Designing a three-helix minibinder against a DsrE family peroxiredoxin

One tyrosine gives this site its character. It stands on a helix of the target, a DsrE family peroxiredoxin from the TACK group, with small alanines around it and acidic residues close by. A binder here has to cover a large aromatic ring, fill the shallow ground beside it and answer the negative charge. Everything below, structures and outcomes alike, comes from computation; nothing was measured at the bench.

Target sequence: MADKIAFLATMPPADTPRISTMLGYALAALSMGFDVLIFWTLDGAHVVKKKVFEKLDKEIQSRFKQIMEMGGKMWLCSSAAATFNIKEDEVVEGVKIMGIASFYEYAADSKITLSW
Starting binder sequence: SNLSKAEIQAEIDKQMPRIRELAKAFKATGMKSQAPHKALMRAIAALFRFIEENGGPKLNMKVQRQVLEMMHRVLFMN

This is the structural model for those sequences.
């Protein structure tokens, strides 16, 4: 029975230090045996757009993909997608569009919820 | 049909007292007890589900940001 850690990711694509650090903490959590969810909302929604993501530092792209390979979940906020007119086919492969209520349902069973 | 922004705000105002009481209960445990944490998160999830179900695709980031800021104040501020 794995404990869960939930991350609320609100930083814009330009804030590469915070993105890199958060993804590092998520990888560490997965390595310790936690289930992990990262919820991309507000300005963070732009990070998971294909055209934005492919221009991020290679290390960020690698950490992101490694998280998913290790079973980490990546969700894009449905309200943010609607607000920024982000179509499902414009989202990084493997990222699901989900509502913030679903994030809080996940967080209800998590050990820690972190905001970035 | 979707509810207006004012109708959504009225429901937020209606649910917030309970969320504040659940937050007080969770904080009283030093923010470490799982049962109060679960109760608080589920109450927050229920409010956001109401907003999502009744605000429709026209619900904008301003309303979502305001609710997230309210939740932050409830959880992490006096």
């Amino acid at each position: 029975m794995a404990d869960k850690i939930a991350f609320l990711a609100t930083m814009p694509p330009a804030d590469t230090p915070r993105i890199s650090t958060m993804l590092g903490y998520a990888l560490a959590a997965l390595s310790m045996g936690f289930d992990v969810l990262i919820f991309w909302t507000l300005d963070g929604a732009h990070v998971v757009k294909k055209k934005v993501f492919e221009k991020l530092d290679k290390e960020i792209q690698s950490r992101f993909k490694q998280i998913m390979e290790m079973g980490g979940k990546m969700w894009l906020c449905s309200s943010a997608a609607a607000t920024f007119n982000i179509k499902e086919d414009e989202v990084v492969e493997g990222v699901k569009i989900m509502g913030i209520a679903s994030f809080y349902e996940y967080a209800a069973d998590s050990k820690i919820t972190l905001s970035w | 049909s979707n509810l207006s922004k004012a109708e959504i705000q009225a429901e937020i105002d209606k649910q917030m007292p309970r969320i504040r009481e659940l937050a007080k209960a969770f904080k009283a445990t030093g923010m470490k007890s799982q049962a109060p944490h679960k109760a608080l998160m589920r109450a927050i999830a229920a409010l956001f589900r109401f907003i999502e179900e009744n605000g429709g695709p026209k619900l904008n980031m301003k309303v979502q940001r305001q609710v997230l800021e309210m939740m932050h104040r409830v959880l992490f501020m006096n």

The tyrosine is the target's Y104, and the acids are E105 and D109. The starting binder, 78 residues long, meets them with its second helix. M41, I44, A45 and F48 gather around Y104, K38 pairs with D109, R49 pairs with E105, and E52 hydrogen-bonds to the backbone of I100 and A101. Its third helix covers a second patch, where M61 lies over the target's L42, A80, T83 and F84, and L68 reaches L42 and I100. Each round changes the best design so far, called the incumbent. When a model is too uncertain, the new contacts cannot be read, and the notes say so.

Round 1. The substitutions are H37->K, I44->A and K62->Y. In the binder, H37 only grazes the target's A107, A108 and S110, I44 rests against Y104, and K62 has no lasting contact. The variant ranks lower than the incumbent, which stays. Its modelled interface is too uncertain to show where the new side chains go. A likely contributor is I44->A, since alanine offers Y104 much less nonpolar surface, but the three changes are not separated.

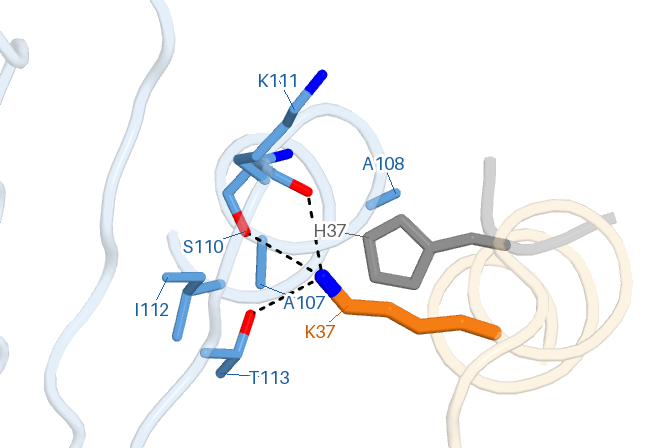
Close-up of H37->K near the target's A107, A108, S110, K111, I112 and T113, with the old side chain gray, the new one orange and the target's residues blue. Each close-up shows one of several predicted models, with close polar atoms joined by dashes; some don't hold up in repeat predictions, and the text doesn't count them.

Round 2. Two substitutions sit near the start of helix 2: Q34->R and P36->A. Q34 lightly touches the target's K111, and P36 has no steady partner. The pair scores below the incumbent, so neither is kept. No reliable contacts can be read for R34 or A36. One plausible reason is charge, because R34 would bring a second positive group towards K111.

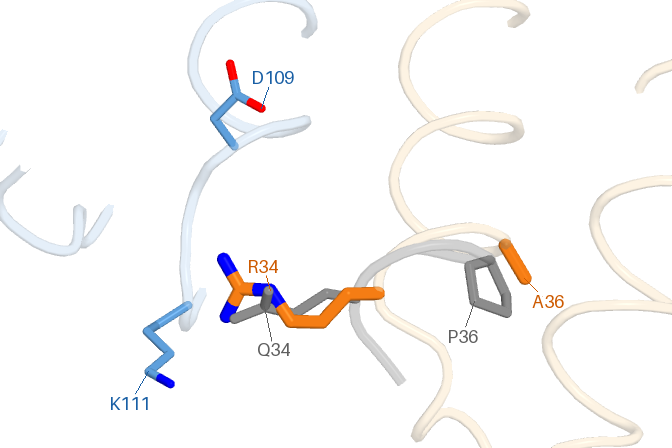
Close-up of Q34->R and P36->A, with the target's D109 and K111.

Round 3. Here A45->Y on helix 2 is combined with M61->V on helix 3. A45 is a small residue against the target's Y104, while M61 covers L42, A80, T83 and F84. The result ranks far lower, and the incumbent is unchanged. The model does not settle on a trustworthy interface. Size may be the problem: tyrosine is far bulkier than alanine, and valine is shorter than methionine.

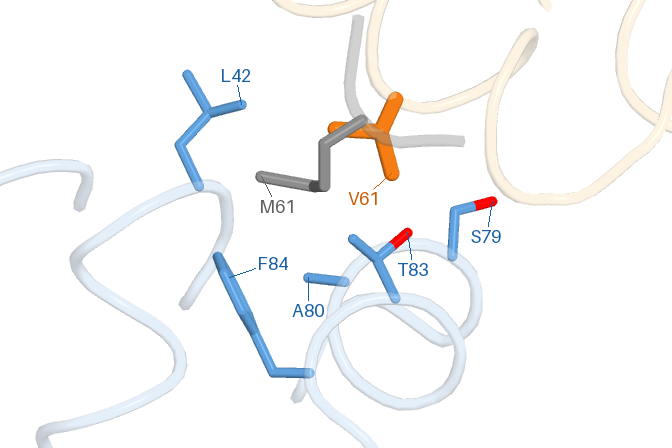
Close-up of M61->V, with the target's L42, S79, A80, T83 and F84.

Round 4. The substitutions are K38->S and L68->K. K38 forms a salt bridge with the target's D109, and L68 lies against L42 and I100. This variant scores below the incumbent and is set aside. Its new contacts are unresolved. The inference is about charge: serine cannot pair with D109, and lysine puts a charge where leucine met nonpolar side chains.

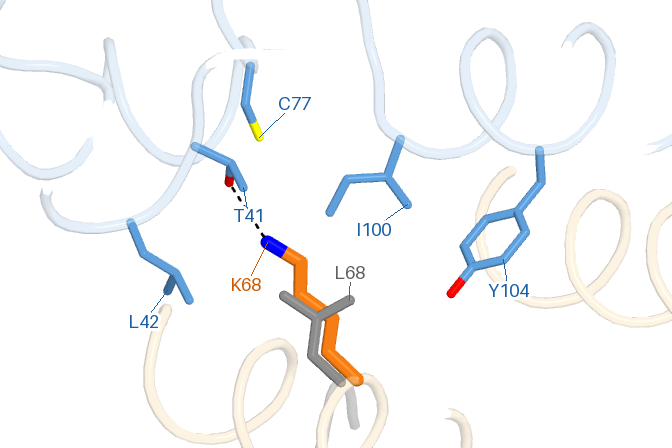
Close-up of L68->K, with the target's T41, L42, C77, I100 and Y104.

Round 5. F26->W falls on helix 1 and F76->H near the end of helix 3. Neither original residue has a steady contact with the target. The variant ranks far higher and becomes the new incumbent, so W26 and H76 are carried forward. Neither new side chain makes a steady contact either. The contacts therefore do not explain the gain, and the round cannot say which substitution matters.

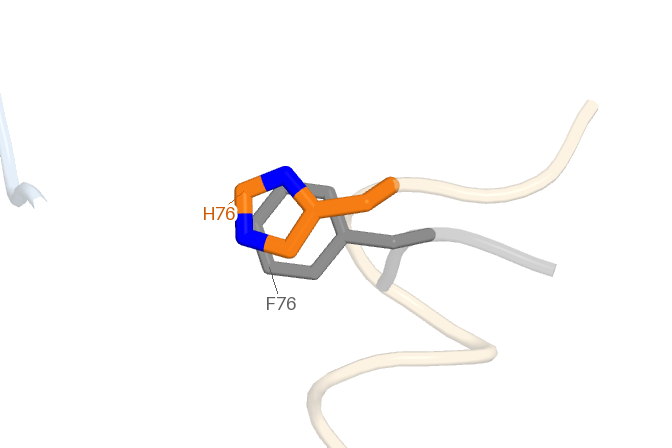
Close-up of F76->H, with no target residue close enough to be drawn.

Round 6. Both substitutions are on helix 3: M61->R and R65->Q. In the current model M61 covers the target's L42, S79, A80 and T83, and R65 lies along L42. The pair scores far below the incumbent, which stays. R61 now meets only A82 and T83, Q65 just grazes L42, and A45 loses its contact with A101. Placing a charged side chain where methionine covered a largely nonpolar patch is a likely cost, though R65->Q may share the blame.

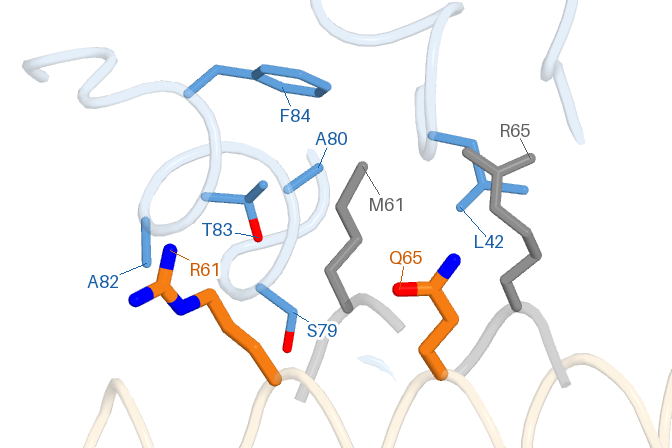
Close-up of M61->R and R65->Q, with the target's L42, S79, A80, A82, T83 and F84.

Round 7. Three substitutions come together: I44->V, E52->R and R65->D. I44 sits on the target's Y104, E52 contacts G99 and hydrogen-bonds to the backbone of I100 and A101, and R65 touches L42. The triple ranks far lower, leaving the incumbent in place. No dependable interface emerges. The loss of the E52 carboxylate, and with it the hydrogen bonding, is a reasonable suspect but not an isolated one.

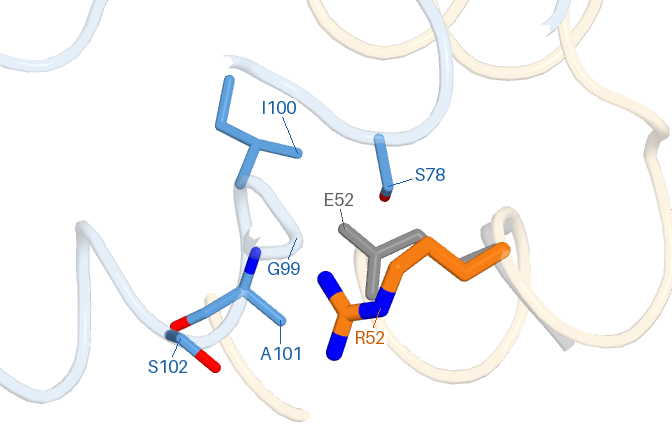
Close-up of E52->R, the variant laid onto the earlier design's pose, with the target's S78, G99, I100, A101 and S102.

Round 8. The substitutions are H37->V and E52->F. H37 now rests on the target's A108, and E52 holds the backbone of I100 and A101 while touching G99. Far below the incumbent is where this variant scores, and it is dropped. The new contacts cannot be trusted. Phenylalanine's side chain is nonpolar and cannot replace the hydrogen bonding of E52, which may account for part of the loss.

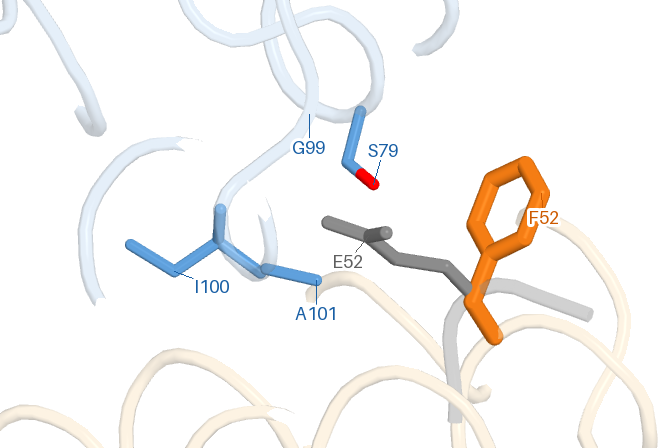
Close-up of E52->F, with the target's S79, G99, I100 and A101.

Round 9. H37->R, M41->F and E52->L all fall on helix 2. H37 touches the target's A108, M41 spreads over Y104, A107 and A108, and E52 bonds to the backbone of I100 and A101 beside G99. The variant ranks far lower, and the incumbent remains. Its interface is not confidently modelled. Leucine, too, lacks a polar group to do the work of E52, but three simultaneous changes prevent a firm assignment.

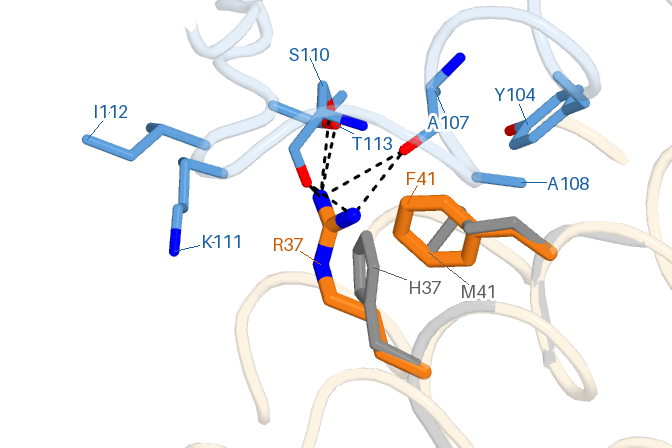
Close-up of H37->R and M41->F, with the target's Y104, A107, A108, S110, K111, I112 and T113.

Round 10. M41->I and I44->V both alter the cover over the target's Y104; M41 also reaches A107 and A108. Together they score far below the incumbent, and neither is adopted. The model gives no clear view of I41 or V44. Since both replacements are still nonpolar, the likelier issue is size and shape rather than polarity.

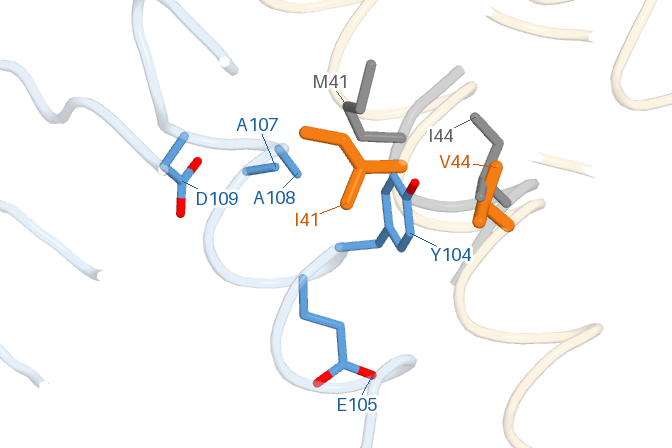
Close-up of M41->I and I44->V, the variant laid onto the earlier design's pose, with the target's Y104, E105, A107, A108 and D109.

Round 11. The substitutions are I44->V, R49->S and Q64->N. I44 meets the target's Y104, R49 touches A101 and pairs with E105, and Q64 hydrogen-bonds to S79 and rests on I100. The variant ranks lower, so the incumbent holds. This time the contacts are readable. V44 stays on Y104, S49 only brushes A101 and E105, and N64 keeps its bond to S79 but not its contact with I100. Elsewhere P57 gains A82 and A45 loses A101. The missing charge pair at R49 is the most natural explanation, though not a proven one.

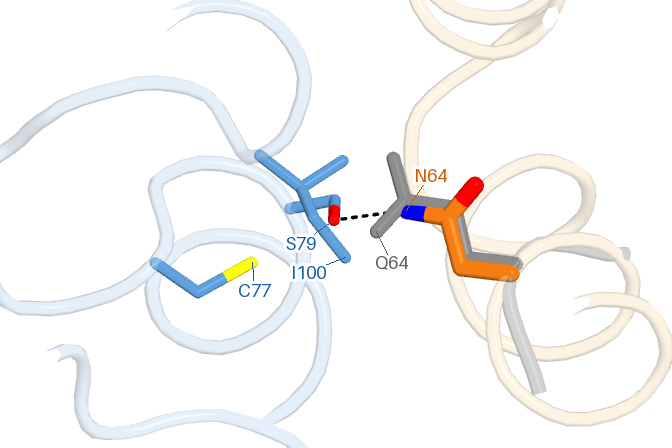
Close-up of Q64->N, with the target's C77, S79 and I100.

Round 12. H37->R is joined by F48->M. H37 lies on the target's A108, and F48 on I100, A101 and Y104. The pair scores far below the incumbent, which is kept. Neither new side chain can be placed with confidence. Methionine is nonpolar but has no aromatic ring, and that may weaken the cover beside Y104.

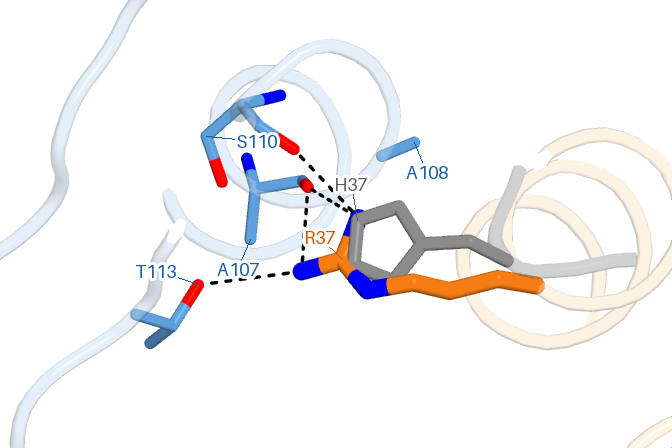
Close-up of H37->R, with the target's A107, A108, S110 and T113.

Round 13. The substitutions are K38->E and E52->F. K38 is the salt-bridge partner of the target's D109, and E52 hydrogen-bonds to the backbone of I100 and A101 and touches G99. This variant ranks far lower and is not carried forward. Its contacts remain uncertain. At position 38 a negative side chain would face negative D109, so repulsion is a likely part of the cost.

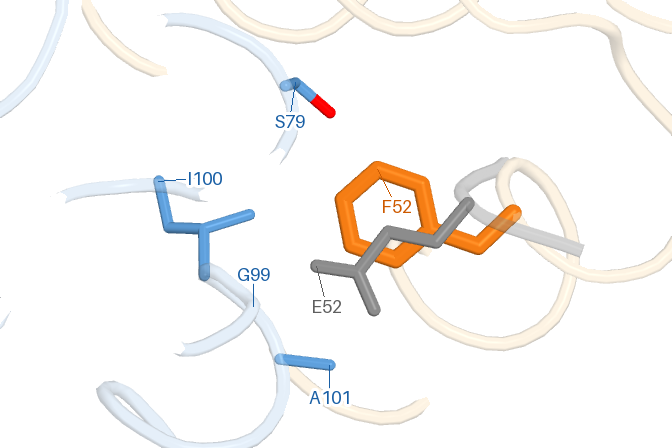
Close-up of E52->F, with the target's S79, G99, I100 and A101.

Round 14. A45->D and E52->A are tried together. A45 fits against the target's A101 and Y104, and E52 makes its backbone hydrogen bonds at I100 and A101, next to G99. The outcome scores far below the incumbent, which does not change. The modelled interface is again unreliable. Alanine is too short and nonpolar to take over from E52, while D45 adds a charge beside nonpolar A101; either could contribute.

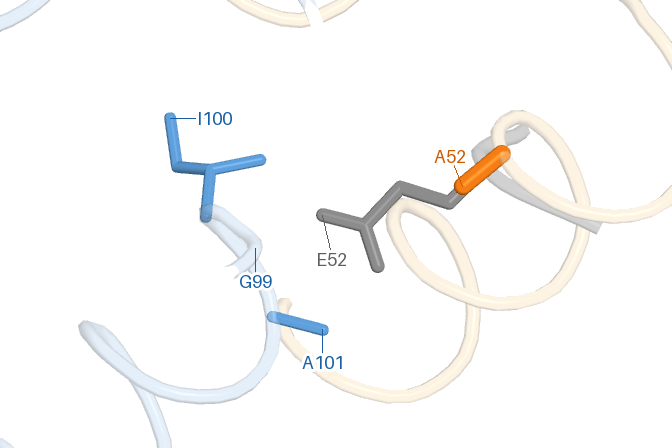
Close-up of E52->A, the variant laid onto the earlier design's pose, with the target's G99, I100 and A101.

Round 15. The substitutions are H37->L and E52->R. H37 contacts the target's A108; E52 contacts G99 and hydrogen-bonds to the backbone of I100 and A101. Again the variant ranks far lower than the incumbent, and both changes are discarded. Where L37 and R52 settle is unclear. Arginine is polar, but it reverses the charge of E52, so polarity alone may not be enough there.

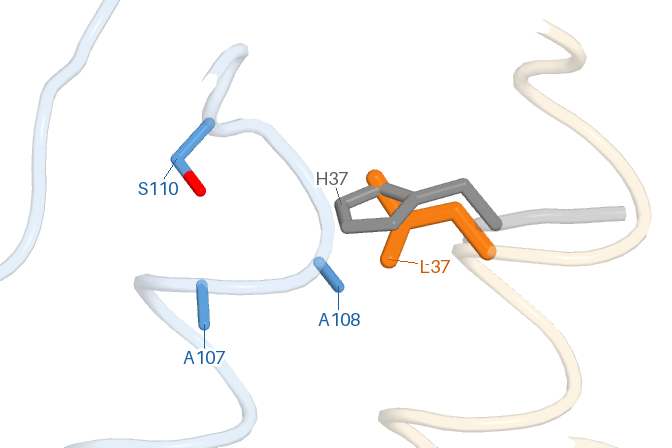
Close-up of H37->L, the variant laid onto the earlier design's pose, with the target's A107, A108 and S110.

Round 16. E52->I on helix 2 is paired with M61->L on helix 3. E52 bonds to the backbone of I100 and A101 and touches G99, while M61 covers the target's L42, S79, A80 and T83. The pair scores far below the incumbent, which stays. No firm contacts can be assigned. Isoleucine cannot hydrogen-bond through its side chain, a probable cost, but the part played by the milder M61->L is unknown.

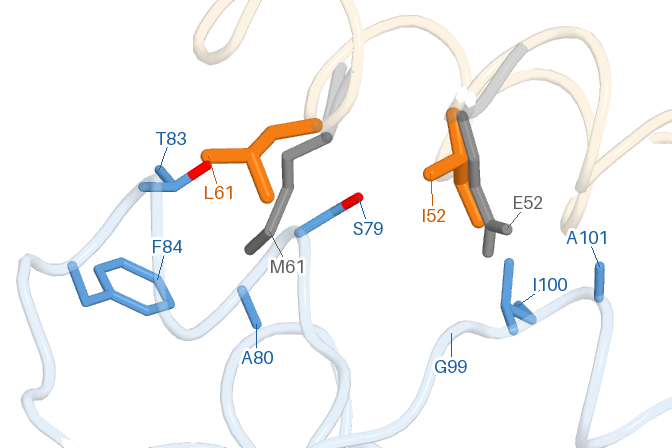
Close-up of M61->L and E52->I, the variant laid onto the earlier design's pose, with the target's S79, A80, T83, F84, G99, I100 and A101.

Round 17. Helix 2 takes R42->P, A45->E and R49->E. R42 skims the target's A108, A45 rests on A101 and Y104, and R49 touches A101 and pairs with E105. The variant ranks far lower, and the incumbent survives. The new arrangement cannot be read. Glutamate at 49 would set like charges against each other at E105, a likely penalty among three unseparated changes.

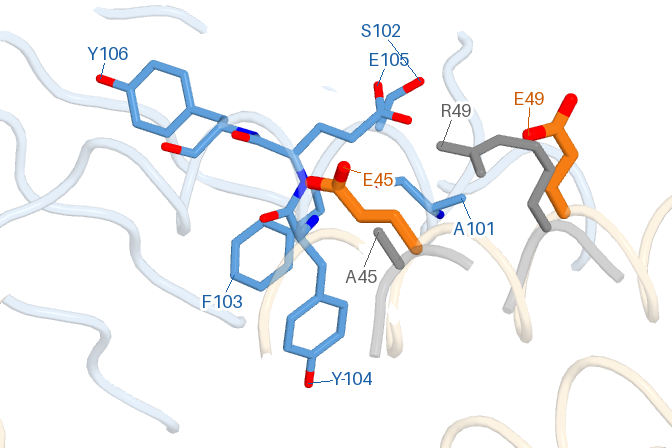
Close-up of A45->E and R49->E, the variant laid onto the earlier design's pose, with the target's A101, S102, F103, Y104, E105 and Y106.

Round 18. The substitutions are P17->A on helix 1, A46->E on helix 2 and K58->E on helix 3. None of the three original residues has a steady contact with the target. The variant scores far above the incumbent and replaces it, so A17, E46 and E58 join W26 and H76. A17 and E46 still touch nothing on the target, and E58 only grazes T83. Nearby, P57 gains S79 and A82, and N60 gains a hydrogen bond to S79. In exchange, A45 loses A101, E52 loses G99 and M61 loses T83. These shifts do not clearly explain so large a gain, and no single substitution can be credited.

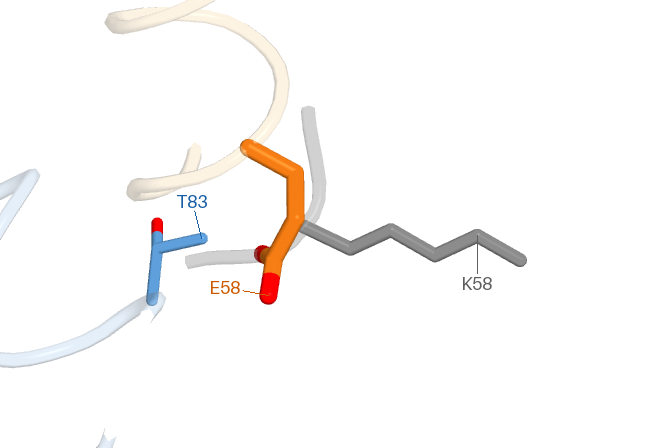
Close-up of K58->E, with the target's T83.

The design from round 18 is the best overall, and it ranks far higher than the starting binder.

Final binder sequence: SNLSKAEIQAEIDKQMARIRELAKAWKATGMKSQAPHKALMRAIAELFRFIEENGGPELNMKVQRQVLEMMHRVLHMN

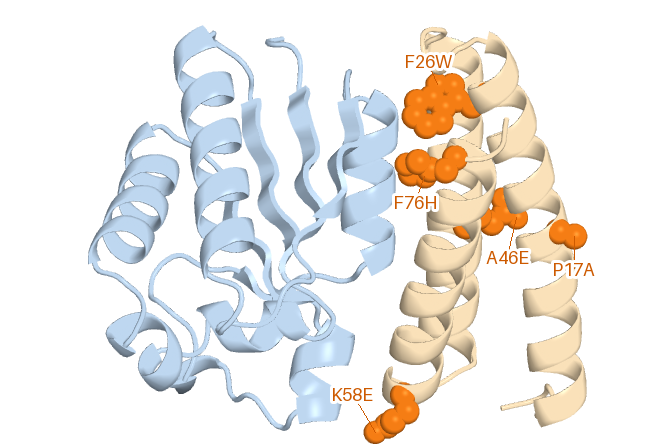
The whole final complex, with the target pale blue, the binder pale orange and the side chains that differ from the start shown as orange spheres.

What does this target want from a binder? The predictions favor a helix laid along Y104, with nonpolar side chains at 41, 44 and 48 and a small residue at 45. Methionine, isoleucine, phenylalanine and alanine hold those places in the final design, and every replacement tried there belongs to a losing round. Around them, the predictions favor charges that complement the target: positive at 38 for D109 and positive at 49 for E105. Removing or reversing either charge goes with a lower rank. At 52 they favor glutamate, which hydrogen-bonds to the backbone of I100 and A101; arginine, phenylalanine, leucine, alanine and isoleucine all appear in variants that fall far behind.

On the third helix, the predictions favor methionine at 61 over L42, S79, A80 and F84, with nonpolar leucine at 68 and polar residues at 60 and 64 near S79 and T41. Histidine at 37 is also worth keeping, although the reason is unclear. What to avoid is bulk or negative charge at 45, charge at 61 or 68, and acids facing E105 or D109. These lessons keep a doubt, because every round combines substitutions. Both large gains come from positions with little or no contact with the target, so residues away from the interface deserve attention too.